Changing a helical minibinder against ribosomal silencing factor RsfS, one residue at a time

The target is the bacterial ribosomal silencing factor RsfS, which binds the large ribosomal subunit and keeps it from joining the small one. The binder is a 67-residue minibinder. Each variant below carries one change to the parent sequence, meaning the best design so far, and replaces it only if it is predicted to bind better. Structures and outcomes alike are computed, not measured.

Target sequence: MTSLDKAFALAQAALDKKAYDLVLLEVEHLSSVADYFIIATGRSDVQVQAIVRGIQERMEREKVRPLSVEGLPHAHWVVLDYDDVVVHVFFEAAREFYRLERNWVDAQEVELPEPIRSQAKDLRLSAASATG
Starting binder sequence: RYSPAIRKGIRKALVTLLESDLAGGMNEEFSRQFEEIYREAAEKAGLSYEEARRIVEDEVAHIVGLN

This is the structural model for those sequences.
């Protein structure tokens, strides 16, 4: 499994649990901690917990375990370290507070392949139409 | 690429920083949490405390955009 294949699998797992505003950044030449960052949002701490669990369960089927998971049980910001891919899952208010992707303007945003690209777009549209 | 111990220290520090911001800023309890993060990272990575602290702080600042 390549780093990019792992990143796509992680992104799909997050989207399957309704994570929104998901971005995948190539940070290989900009960061010493990973080749890719995934940044995603859950609407609440409970949804963040569900997203994190869903990611781990999905990746376990591939026999891929994280080196660490930090931020539980509060689930305001959970960091899953899959070695060359680091996944950041924020609850909504924390995502607004930091806006990590804006600090990485020089990083190339990686286009998600279909069908997960359409899935991510649909989740962003659904999140934007929600009243609360 | 950093050792597993340092990478874990960075991730713990990221989460702790957010929690401190949500709580209204740094206090003595958060300072003790950062101290423990740096100490553990240093011990497991075989680095001095000061070197581990600098690496972790610099990487956290880089990730969250502190100048």
């Amino acid at each position: 499994m390549t780093s990019l294949d792992k990143a796509f699998a992680l992104a799909q797992a997050a989207l399957d649990k309704k994570a929104y505003d998901l971005v995948l950044l190539e940070v290989e030449h900009l960061s010493s901690v990973a080749d890719y960052f995934i940044i995603a949002t859950g609407r609440s701490d409970v949804q963040v917990q569900a997203i994190v669990r869903g990611i781990q369960e999905r990746m376990e089927r591939e026999k891929v375990r994280p080196l660490s998971v930090e931020g539980l049980p509060h689930a305001h910001w959970v960091v899953l370290d899959y070695d060359d891919v680091v996944v950041h899952v924020f609850f909504e208010a924390a995502r607004e507070f930091y806006r990590l992707e804006r600090n990485w303007v020089d990083a190339q945003e990686v286009e998600l392949p279909e069908p997960i690209r359409s899935q991510a777009k649909d989740l962003r549209l659904s999140a934007a139409s929600a009243t609360g | 690429r950093y050792s597993p111990a340092i990478r874990k220290g960075i991730r713990k520090a990221l989460v702790t920083l957010l929690e401190s911001d949500l709580a209204g800023g740094m206090n003595e309890e958060f300072s003790r949490q950062f101290e423990e993060i740096y100490r553990e990272a240093a011990e497991k990575a075989g680095l001095s405390y000061e070197e581990a602290r600098r690496i972790v702080e610099d990487e956290v600042a880089h990730i969250v955009g502190l100048n």

The target site mixes several kinds of surface. Trp77, Ala94, Phe97, Tyr98 and Leu100 form a largely greasy, aromatic area. Glu70, Asp81 and Asp83 bring negative charge, His74 and His76 lie in a loop region, and the loop from Leu30 to Asp35 adds polar groups and exposed backbone. The binder meets this surface mainly with its first helix, helped by the start of the chain and by the end of its third helix.

The first variant carries L14I. Leu14 sits in the binder's first helix and rests against the target's Trp77. Once L14I is introduced, the predicted interaction between this binder and the target weakens, and the parent sequence stays as it is. The model no longer settles on a reliable placement, so no new contacts can be read. Isoleucine is as greasy as leucine but branches closer to the backbone, so shape is a likelier cause than lost greasiness.

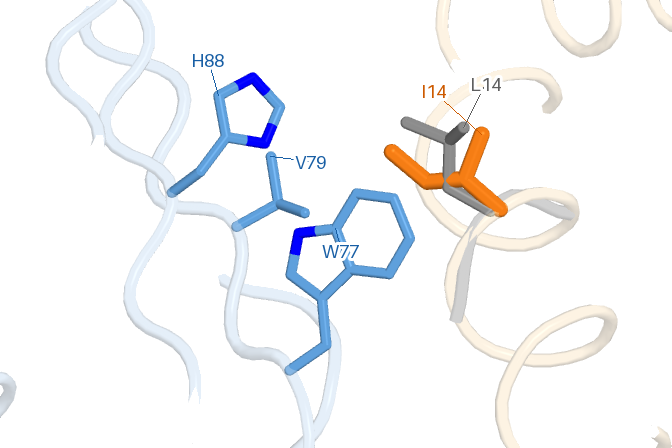
L14I in close-up, with target residues Trp77, Val79 and His88 in blue, the old side chain in gray and the new one in orange. Throughout, dashed lines are the polar contacts of just the one model drawn; some don't hold up in repeat predictions, and the text doesn't count them.

Next comes E59F. Glu59, in the third helix, only grazes the target's Ser32 and Val33. My guess, from the prediction, is that E59F weakens binding; the parent sequence is kept. Again the binder has no dependable modelled position, so the contacts cannot say why. One possibility is that a large aromatic ring suits this edge, beside a polar serine, less well than a charged side chain does.

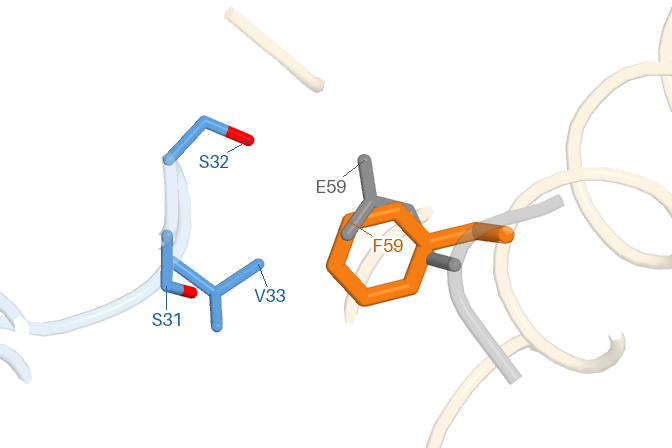
E59F in close-up, with target residues Ser31, Ser32 and Val33.

V64T changes the third helix near its end, where Val64 lies against the target's Trp77 and Tyr98. Computed V64T versus the parent sequence: roughly flat for binding, so the parent sequence stands. Thr64 makes only light contact with Trp77, Leu100 and Asn103. Elsewhere, the backbone of Leu17 gains a hydrogen bond to Tyr98, and the side chain of His62 gains one to the backbone of Leu30. Threonine is close to valine in size, and these gains may offset the looser contact.

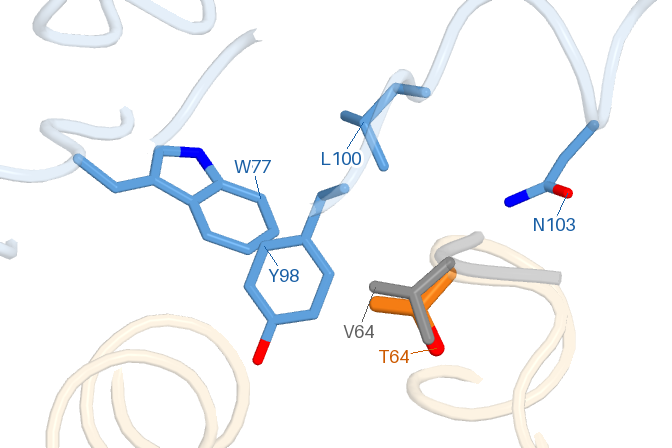
V64T in close-up, with target residues Trp77, Tyr98, Leu100 and Asn103.

V15P puts a proline in the first helix, where Val15 touches the target's Glu70 and Gly71. Bottom line on V15P: improved predicted binding, and the variant becomes the new parent sequence. Pro15 touches the same two residues. The differences lie nearby: Arg7 gains a salt bridge with Asp83, the side chain of Arg11 gains a hydrogen bond to the backbone of Val33, and Leu14 now also reaches Val79. The benefit may therefore come through the neighbors, although proline is usually a poor fit inside a helix.

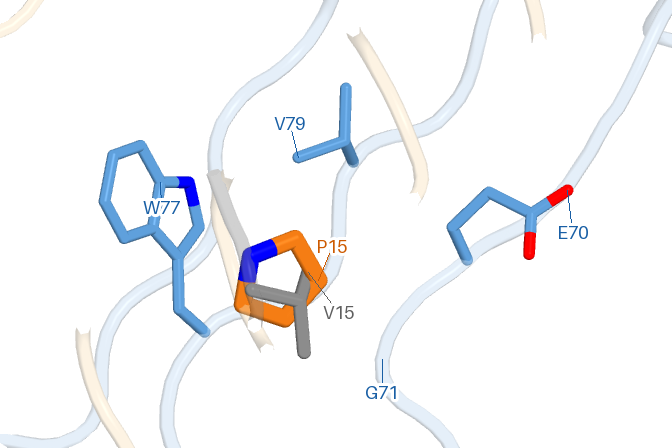
V15P in close-up, with target residues Glu70, Gly71, Trp77 and Val79.

D21H, also in the first helix, replaces an aspartate that lies against the target's Phe97 and hydrogen-bonds to Tyr98. What the D21H variant does to predicted binding, relative to the parent sequence, is essentially nothing, and the parent sequence is unchanged. His21 keeps the contact with Phe97 but loses the hydrogen bond to Tyr98. That bond probably contributes little overall.

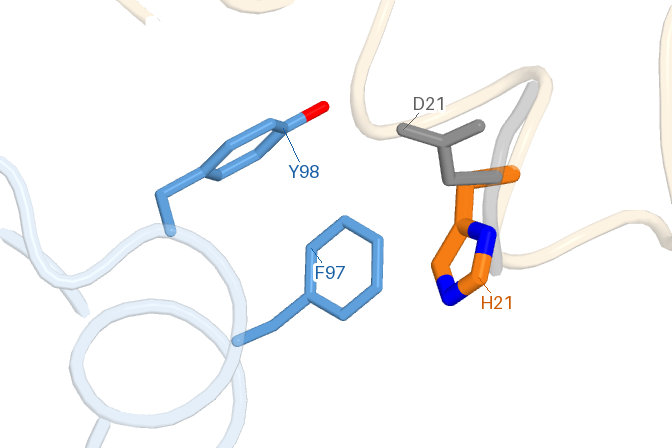
D21H in close-up, with target residues Phe97 and Tyr98.

E57A alters the third helix at a glutamate with no steady contact with the target. Once E57A is introduced, the predicted interaction between this binder and the target weakens, so the change is not carried forward. Ala57 does not touch the target either. The one recorded difference is that Ile63 loses its contact with Leu100. The effect seems to be indirect, and the contacts do not explain how it arises.

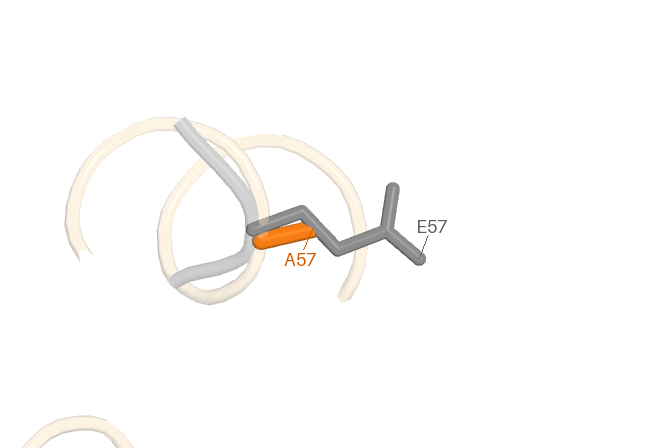
E57A in close-up, with no target residue near enough to be drawn.

R11S acts on a busy position in the first helix. Arg11 forms a salt bridge with the target's Asp81, hydrogen-bonds to the backbone of Val33, and touches Glu70, Val79 and Val86. My guess, from the prediction, is that R11S strengthens binding by a large margin; it becomes the new parent sequence. Ser11 keeps only the contacts with Glu70 and Val79. Lys8 gains a salt bridge with Glu70, while Arg7 loses its own with Asp83. A smaller, uncharged residue may leave Lys8 freer to pair with Glu70, but the contact changes alone do not account for so large a gain.

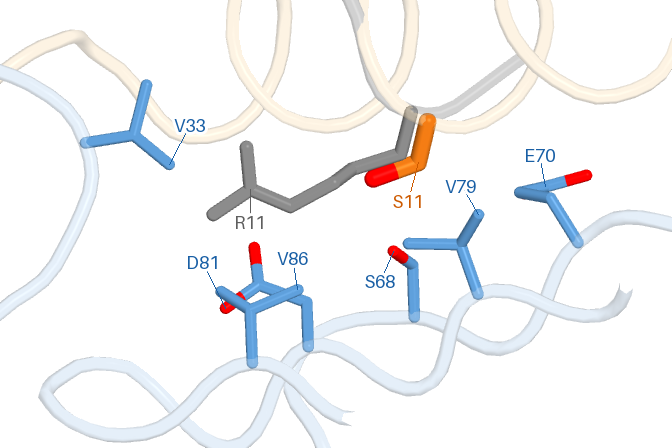
R11S in close-up, with target residues Val33, Ser68, Glu70, Val79, Asp81 and Val86.

E19W replaces a first-helix glutamate that touches the target's His74 and His76 and hydrogen-bonds to His76. Computed E19W versus the parent sequence: negative for binding, and the parent sequence remains. Trp19 still meets His76 but loses both His74 and the hydrogen bond, and Leu22 loses its contact with His76. The indole ring brings bulk but cannot replace the acidic group beside these histidines, which is a plausible reason for the drop.

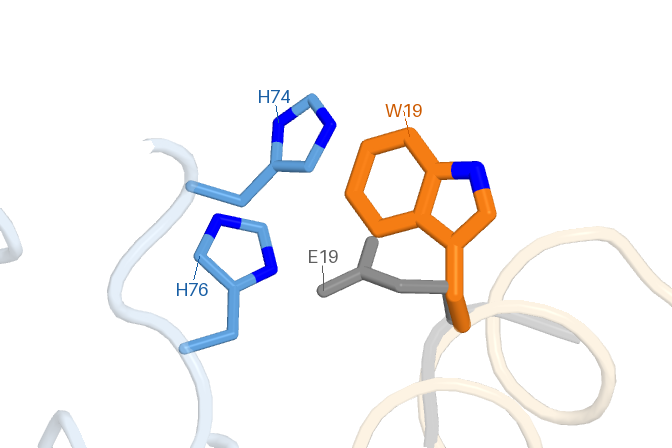
E19W in close-up, with target residues His74 and His76.

L14A returns to position 14, where Leu14 now touches both Trp77 and Val79 of the target. Bottom line on L14A: predicted binding about unaffected, with no new parent sequence. Ala14 keeps Trp77 and gives up Val79, while Ile63 gains contact with Trp77. That gain may make up for the shorter side chain.

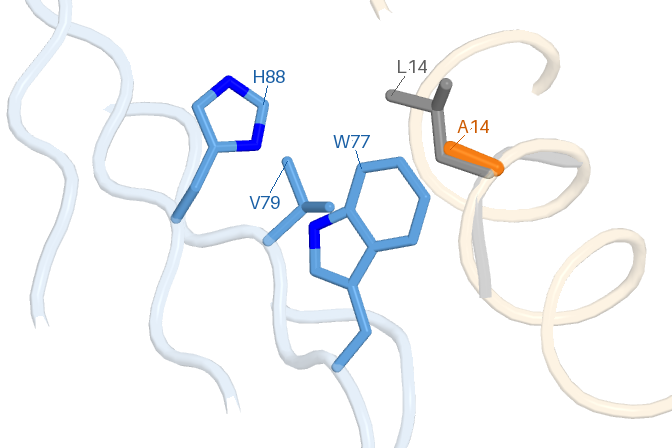
L14A in close-up, with target residues Trp77, Val79 and His88.

R7L removes a positive charge from the first helix. Arg7 forms a salt bridge with the target's Asp81, its side chain hydrogen-bonds to the backbones of Val33 and Asp83, and it lies against both of those residues. What the R7L variant does to predicted binding, relative to the parent sequence, is reduce it severely, so the parent sequence holds. No trustworthy placement remains from which to read contacts. Leucine can neither pair with an aspartate nor hydrogen-bond through its side chain, which probably matters here.

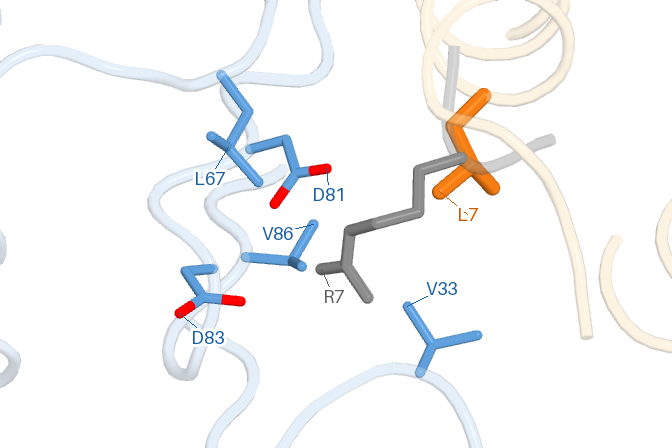
R7L laid onto the earlier design's pose, with target residues Val33, Leu67, Asp81, Asp83 and Val86.

L22A trims a first-helix leucine that leans on the target's His76. Once L22A is introduced, the predicted interaction between this binder and the target persists almost unaltered, and the parent sequence is kept. Ala22 has no steady contact with the target. The leucine's contact with His76 therefore seems to be worth little by itself.

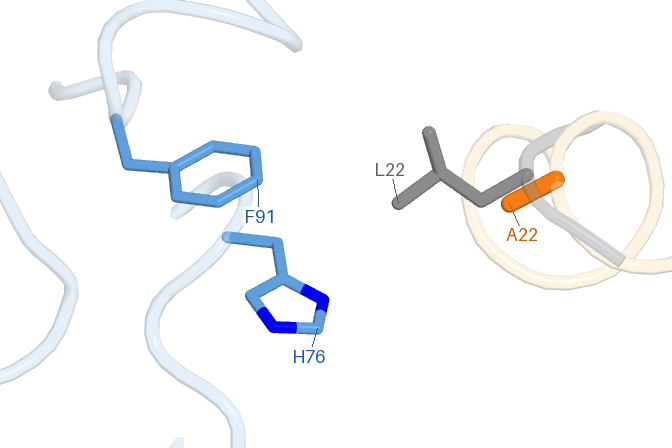
L22A in close-up, with target residues His76 and Phe91.

L18E places a charge in the middle of the first helix's contact surface. Leu18 touches the target's His76, Trp77, Ala94 and Tyr98, and its backbone hydrogen-bonds to Tyr98. My guess, from the prediction, is that L18E weakens binding; the parent sequence stays. Glu18 keeps none of these contacts. Glu19 loses its hydrogen bond to His76, Leu22 loses its contact there, and the backbone hydrogen bond to Asn103 passes from His62 to Val64. A charged group is likely to be a poor match for this largely greasy area.

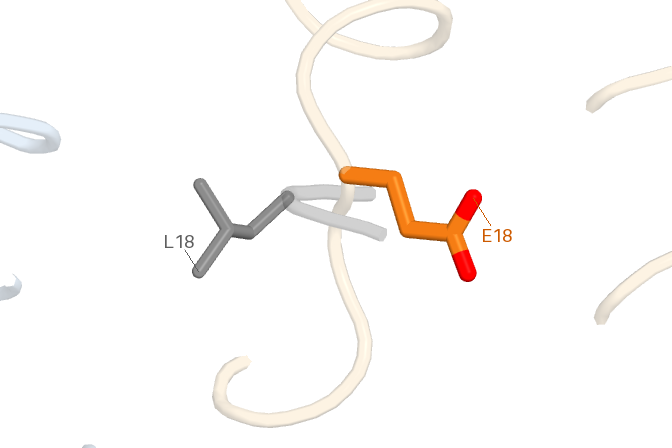
L18E, with the old binder laid onto the new pose and no target residue near enough to be drawn.

D21M tests position 21 again, where Asp21 touches the target's Phe97 and hydrogen-bonds to Tyr98. Computed D21M versus the parent sequence: about flat for binding, so nothing is carried forward. Met21 still lies against Phe97, but its hydrogen bond to Tyr98 is gone, as is the one from Leu18's backbone. As with histidine, keeping contact with Phe97 may be enough.

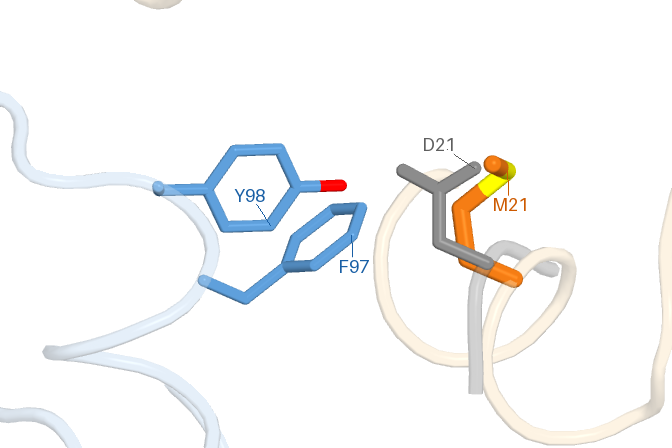
D21M in close-up, with target residues Phe97 and Tyr98.

L14P puts a proline beside Pro15, in place of the leucine that touches the target's Trp77 and Val79. Bottom line on L14P: much poorer predicted binding, and the parent sequence is retained. The model gives no reliable placement. Because alanine is tolerated here, the shorter reach is unlikely to be the main problem; proline's disruption of the helix backbone is a better candidate.

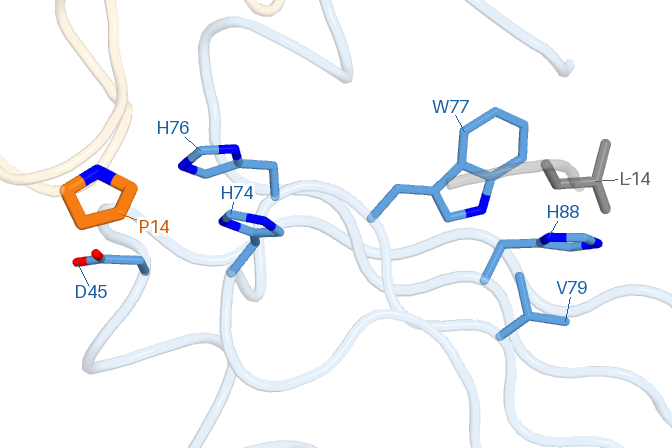
L14P laid onto the earlier design's pose, with target residues Asp45, His74, His76, Trp77, Val79 and His88.

G65L adds a side chain in the loop after the third helix, where Gly65 just brushes the target's Asn103. What the G65L variant does to predicted binding, relative to the parent sequence, is essentially nothing, and the parent sequence stands. Leu65 also does no more than brush Asn103, while a backbone hydrogen bond to that residue moves from His62 to Val64. The added bulk seems to find no useful surface.

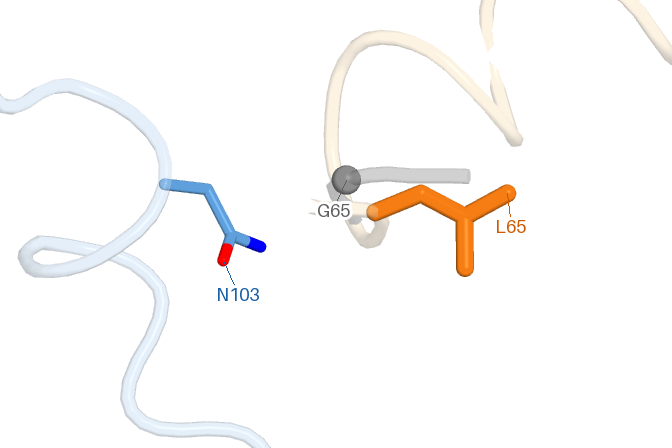
G65L in close-up, with target residue Asn103.

R7K keeps the positive charge at position 7 but changes the group that carries it. Arg7 pairs with the target's Asp81, hydrogen-bonds to the backbones of Val33 and Asp83, and touches both. Once R7K is introduced, the predicted interaction between this binder and the target persists more or less unaltered, so the parent sequence does not change. Lys7 keeps the salt bridge and both hydrogen bonds, and adds a salt bridge with Asp83. Lys8 loses its salt bridge with Glu70, and His62 and Ile63 lose backbone hydrogen bonds to Asn103, while Val64 gains one. The retained charge probably explains why lysine is tolerated and leucine is not.

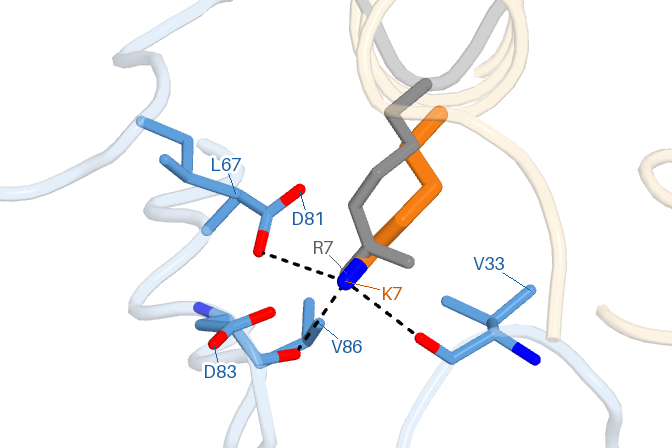
R7K in close-up, with target residues Val33, Leu67, Asp81, Asp83 and Val86.

The overall best design is the starting binder with V15P and R11S, and it is predicted to bind far better than the start.

Final binder sequence: RYSPAIRKGISKALPTLLESDLAGGMNEEFSRQFEEIYREAAEKAGLSYEEARRIVEDEVAHIVGLN

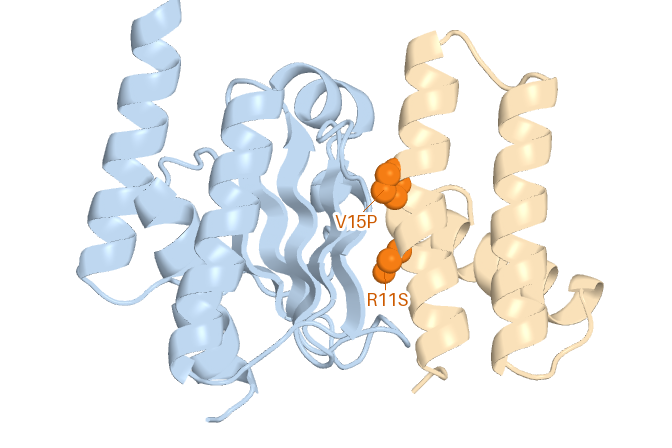
The whole final complex, with the target in pale blue, the binder in pale orange and the changed side chains, Pro15 and Ser11, as orange spheres.

The predictions favor a first helix that matches this target's surface zone by zone. Position 7 needs a positive charge facing Asp81 and Asp83; arginine and lysine both serve. Lys8 and Lys12 lie by Glu70, where positive charge also makes sense, though neither is tested. Position 11 favors small serine over arginine, so more charge is not always better. Position 18 needs a greasy side chain against Trp77, Ala94 and Tyr98, and a charge there should be avoided. Position 19 favors glutamate beside His74 and His76 over a bulky tryptophan.

Position 14 accepts leucine or alanine, but not proline, and isoleucine does poorly in the starting design. Proline helps at position 15, so its effect depends on the exact place in the helix. Positions 21, 22, 64 and 65 tolerate the changes tried, which makes them weak levers. Glu57 and Glu59 are best left alone where alanine and phenylalanine are the alternatives, even though the contacts do not make clear why.